User: What surface of the target does this minibinder cover? The target is a bacteriophage protein from Salmonella enterica.

Target sequence: MKGVDFSRMTPEKMGELIAAATRQLEVMNESGYSKDAMKKDLLPAMQRMKQARHELQTAVDQMIDKTADLERRMEQMEKALDTILSQDADNG

Starting binder: MFILFFKILESMLEKTADEVKKNPGSKKILKKALKLLDAIDDILRDPNEFLDSDDSSSSSSSDEVERFLRRLERKFRRFFRRFFQ

Advisor: It covers a largely helical surface, running from the target's F6 and M14 past L25 and M38 to M49, L56 and I64, with charged residues among the hydrophobic ones. Every structure here is a computed model, and every binding outcome is a prediction drawn from those models, not a measurement.

User: The first candidate has I3L, in the binder's opening loop. How does it fare?

Advisor: Computed binding goes up, making it the current lead. Isoleucine lies against target D41 and A45, whereas leucine trades A45 for L42. Moving the branch away from the backbone may suit this hydrophobic neighbor, although contacts also shift elsewhere.

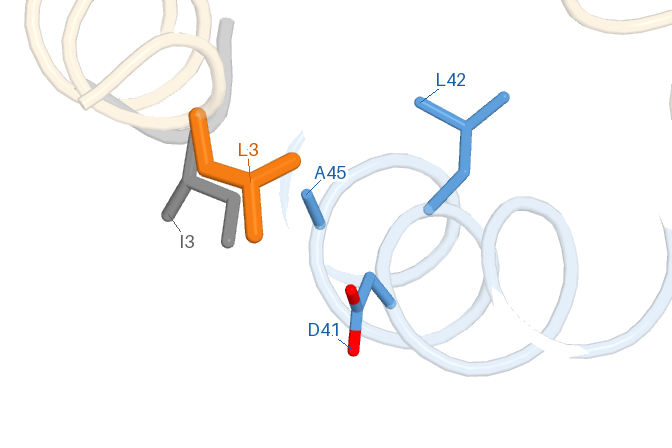
I3L beside target D41, L42 and A45, with the old side chain gray, the new one orange and target residues blue. Only one of the repeated predictions is pictured each time, with dashes for its possible hydrogen bonds; a bond that most other predictions lack is treated as absent in the text.

User: What about L3F with L30Y, in helix 2?

Advisor: The pair is predicted to bind more tightly, and both changes carry forward. F3 keeps target D41 and L42, while Y30 adds target I64 to V60 and M63. Larger rings plausibly cover more hydrophobic surface, but their contributions cannot be separated.

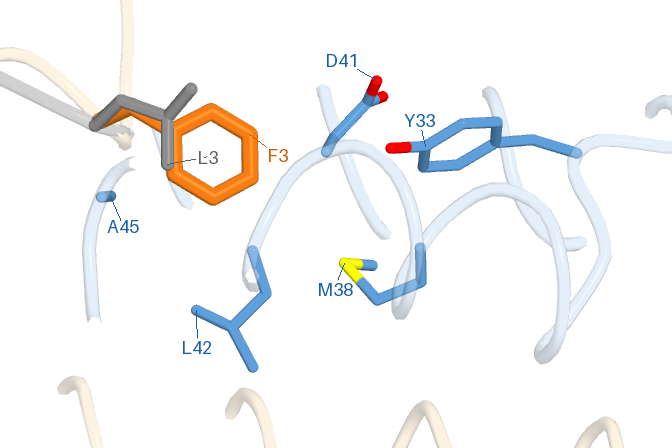
L3F with target M38, D41 and L42.

User: And E66S, in helix 3?

Advisor: Computed binding is essentially unchanged, so the lead stays. Serine removes a negative charge near target E26 and hydrogen bonds to target N29. That looks helpful, and the contacts do not explain why no gain follows.

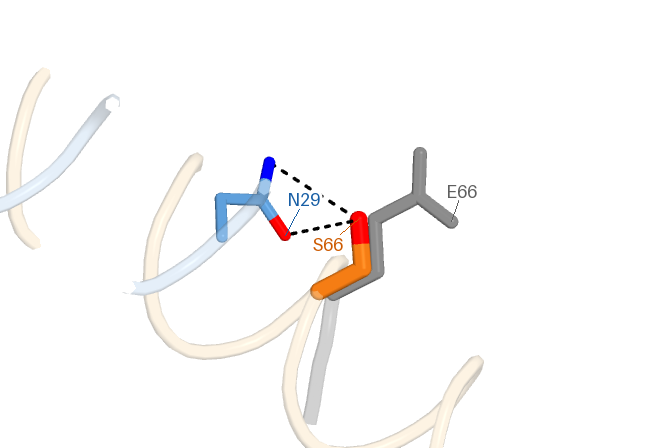
E66S near target N29, with the old binder laid onto the new pose.

User: How do F5M, L51V and F68Y do together, one in each helix?

Advisor: They bring a large predicted loss and are dropped. Binder position 5 loses target M14. L51 touches target K39, L42 and M46 and makes a backbone hydrogen bond to K39, whereas the shorter valine reaches only L43. Y68 loses target L42. Thinner hydrophobic packing is a likely cause, with no single culprit established.

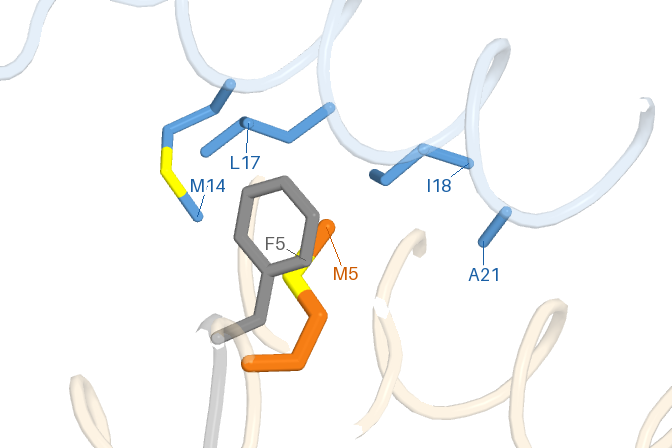
F5M with target M14, L17 and I18.

User: Next are K7L and S11Y in helix 1, with E73K in helix 3.

Advisor: This candidate is favored by the calculation and becomes the current lead. Neither K7 nor S11 has a steady partner. L7 only grazes the target, but Y11 spreads over target F6, M9 and M14. Position 73 leaves target I18, A19 and T22 to form a salt bridge with E26. Both the aromatic cover and the charge pairing could contribute.

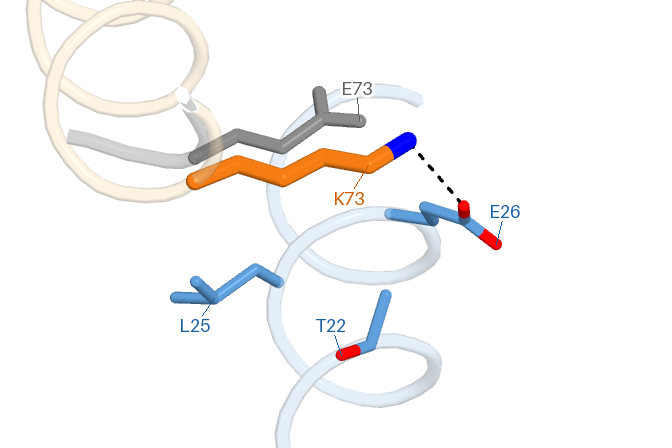
E73K with target T22, L25 and E26, the old binder laid onto the new pose.

User: What does F50L do in helix 2?

Advisor: The calculation shows no real difference, and F50 stays. Leucine keeps target K35 and M38 while losing K39, suggesting that the ring's extra reach is dispensable.

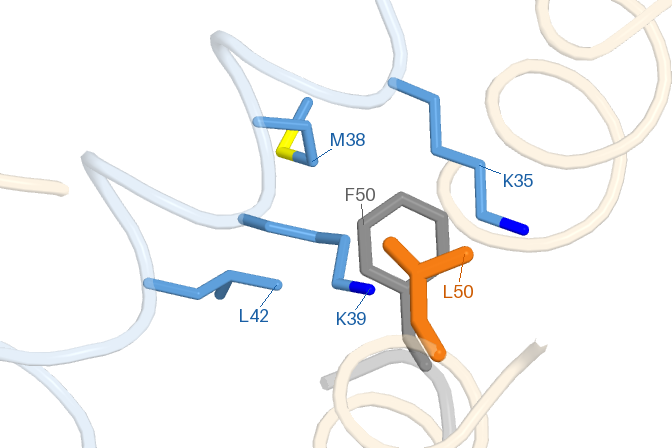
F50L with target K35, M38 and K39.

User: What if E66D shortens the acid at 66?

Advisor: Predicted binding holds level, so E66 remains. Either acid only brushes target N29, which probably leaves little to gain or lose.

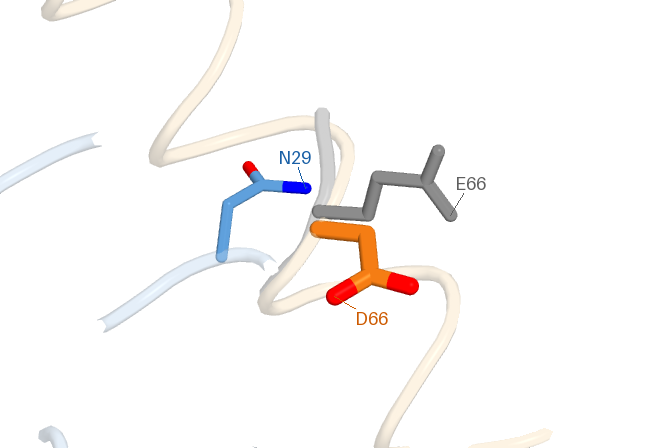
E66D near target N29.

User: How about Y11F with K73R?

Advisor: The pair is computed to be neutral and is not kept. F11 covers target F6, M9 and M14 just as tyrosine does, so the hydroxyl seems unnecessary. R73 preserves the salt bridge to target E26 and adds L25, suggesting that either positive side chain serves.

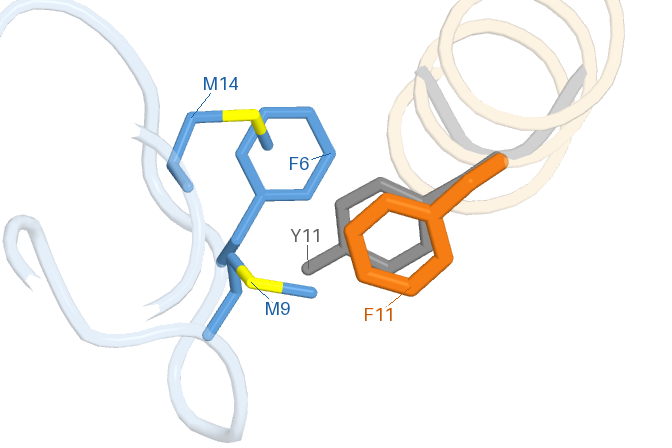
Y11F with target F6, M9 and M14.

User: Now take M1P and D55S, both in loops, along with F5M.

Advisor: That is a predicted gain, and all three join the lead. Binder position 1 moves from target M28 and Y33 to D41. Position 5 only skims target A21 and Q24, with methionine also brushing L25, and position 55 just grazes target K35 either way. Binder K73 picks up target T22 and L25. These modest shifts do not clearly explain the gain, but F5M is evidently acceptable in this setting.

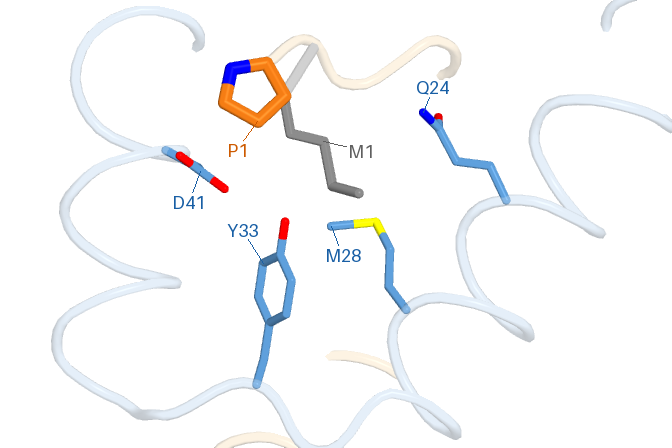
M1P with target M28, Y33 and D41.

User: What happens with E14D, Y30A and F76I, spread across the helices?

Advisor: Computed binding hardly moves, and the lead is unchanged. D14 still puts a negative charge near target E55. A30 gives up target V60 and I64 and scarcely reaches M63, while I76 keeps target I18 but loses A21. Either those contacts matter little, or new ones compensate, such as binder M12 against target M14.

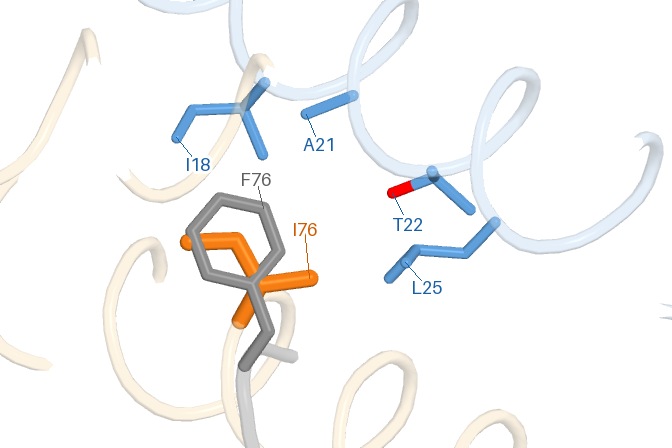
F76I with target I18 and A21.

User: And Y11L and A17Y in helix 1, with V65L in helix 3?

Advisor: The candidate is predicted to bind far more weakly and is set aside. L11 retains target F6 but loses M9 and M14. Y17 adds target E55 and A59 to alanine's L56 contact, and L65 trades target K35 for Y33 while keeping M38. Losing the ring at 11 may hurt, as may crowding at 17, but neither is isolated.

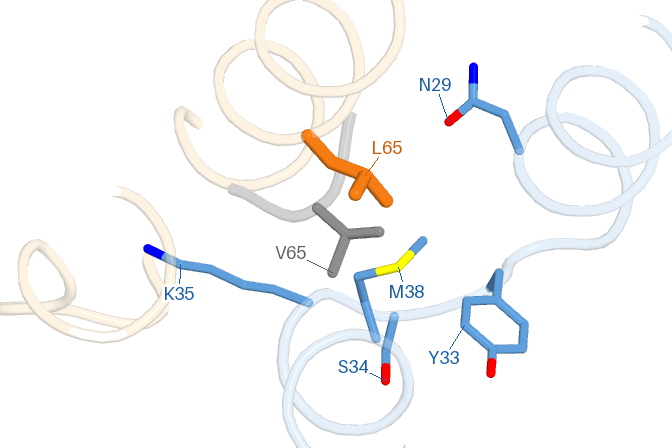
V65L with target Y33, K35 and M38.

User: Does E66S behave differently on the current lead?

Advisor: No, predicted binding again stays about the same, and E66 is retained. Glutamate rests against target N29, and serine hydrogen bonds to it. A bond that probably competes with water may bring little net benefit.

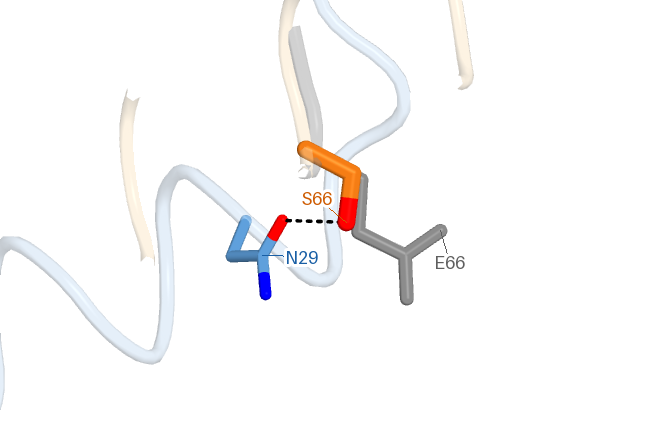
E66S beside target N29.

User: Suppose E66S comes with F3L and with P47A, in helix 2?

Advisor: The calculation favors neither version, so nothing carries forward. In the lead, F3 lies against target M28, M38, D41 and L42, whereas L3 only brushes Q24, D41 and A45. A47 keeps proline's contacts with target L42 and M46, and S66 bonds to target N29. The lost packing costs surprisingly little, perhaps offset by binder I40 and L44 reaching target R53 and K50.

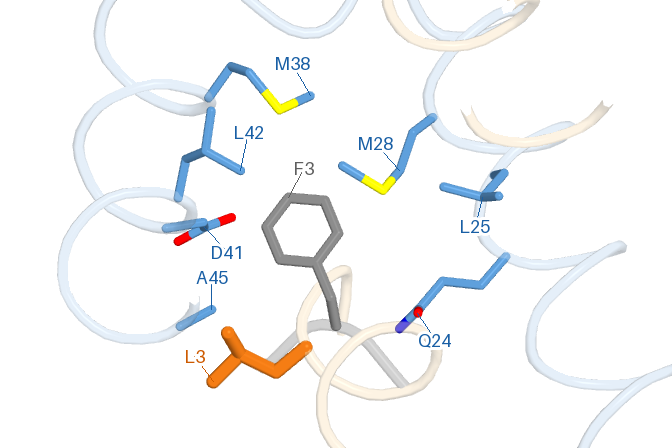
F3L with target M28, M38, D41 and L42.

User: What about F3E and E66L, with L36V in helix 2?

Advisor: Computed binding goes down sharply, and the lead stands. E3 abandons the ring's patch and just grazes target Q24, while binder F2 shifts onto that patch and loses its backbone hydrogen bond to Q24. V36 and L66 keep their partners, target L56 and N29. The acid is the likeliest cause, since it would suit neither hydrophobic residues nor target D41.

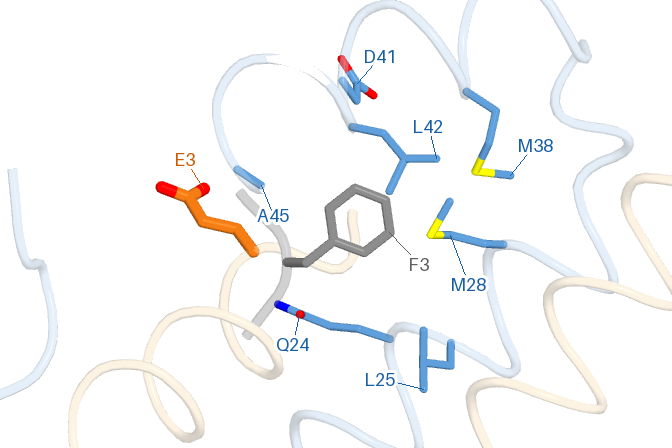
F3E with target Q24, M28, M38 and D41.

User: How does F3D fare with N48D and F50H, both in helix 2?

Advisor: The set is strongly disfavored by the calculation and is discarded. D3 leaves the hydrophobic patch for a salt bridge with target R48, which binder E10 no longer packs against. D48 turns a glancing contact with target K50 into a salt bridge, and H50 keeps target M38 but loses K35 and K39. The new charge pairs apparently cannot replace the lost packing.

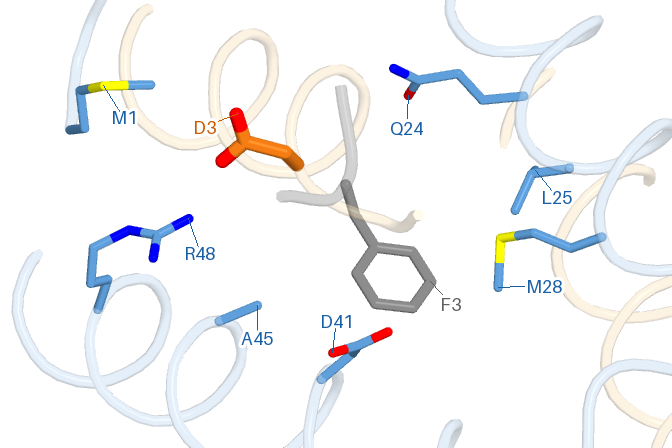
F3D with target M28, D41 and R48.

User: What does F68Y do alone?

Advisor: It is computed to be unfavorable, so F68 stays. Phenylalanine touches target M38 and L42, but tyrosine keeps only L42. Binder L51 also loses target L43 and its backbone hydrogen bond to K39. The hydroxyl probably fits poorly in this nonpolar spot and disturbs its neighbors.

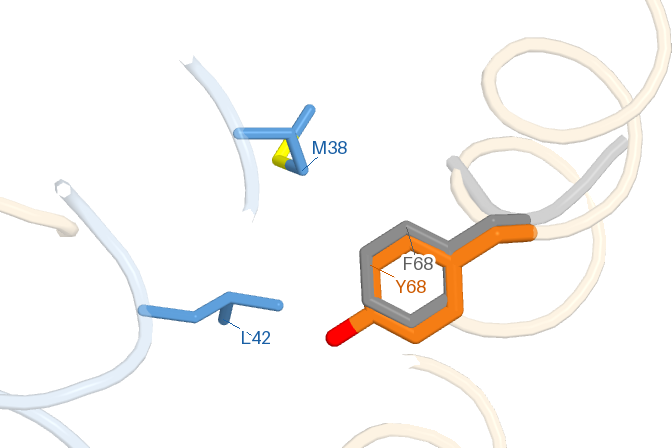
F68Y with target M38 and L42.

User: And L51F?

Advisor: The predicted loss is large, and L51 is kept. Phenylalanine retains leucine's contacts with target K39, L42, L43 and M46, including the backbone hydrogen bond, so its own partners do not explain the drop. Binder P47 loses target L42 and binder V65 loses target M38, hinting that the ring pushes nearby packing apart.

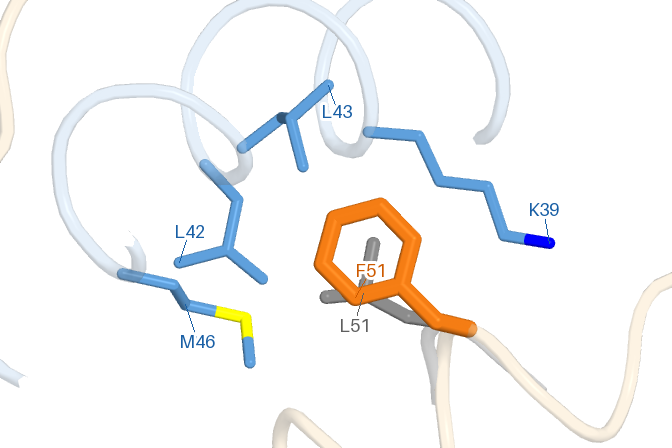
L51F with target K39, L42, L43 and M46.

User: Which design is best overall, and what does this target want?

Advisor: The best carries M1P, I3F, F5M, K7L, S11Y, L30Y, D55S and E73K. It is predicted to bind far more tightly than the start, with a confidently modeled interface.

Final binder: PFFLMFLILEYMLEKTADEVKKNPGSKKIYKKALKLLDAIDDILRDPNEFLDSDSSSSSSSSDEVERFLRRLKRKFRRFFRRFFQ

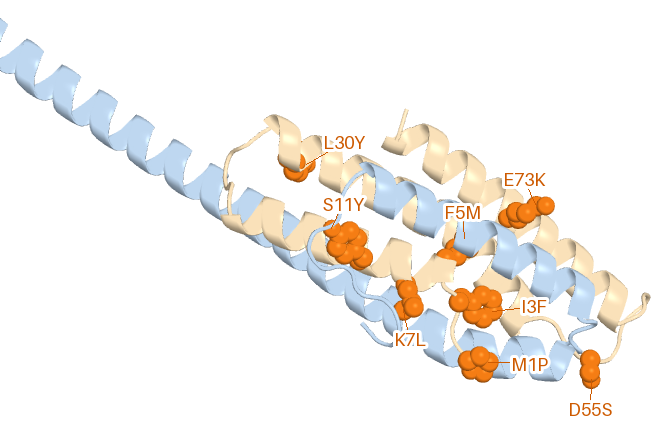
The whole final complex, with the target pale blue, the binder pale orange and side chains that differ from the start as orange spheres.

The predictions favor well-fitted hydrophobic packing around target M38, L42 and M46. The clearest preferences are leucine at binder position 51 and phenylalanine at 68, with phenylalanine or leucine at 3. Grouped changes also support an aromatic ring at 11, over target F6, M9 and M14, and lysine or arginine at 73, facing target E26.

Binder L13, A17, V20 and L37 cover the stretch from target A52 to M63, and binder E10 and D41 pair with target R48 and R53, though none of these is varied alone. Binder position 66 accepts glutamate, aspartate or serine, and 50 accepts leucine.

The calculation disfavors phenylalanine at binder position 51 and tyrosine at 68. Acids at 3, valine at 51, and leucine at 11 with tyrosine at 17 are also best avoided, although their predicted losses all come with other changes.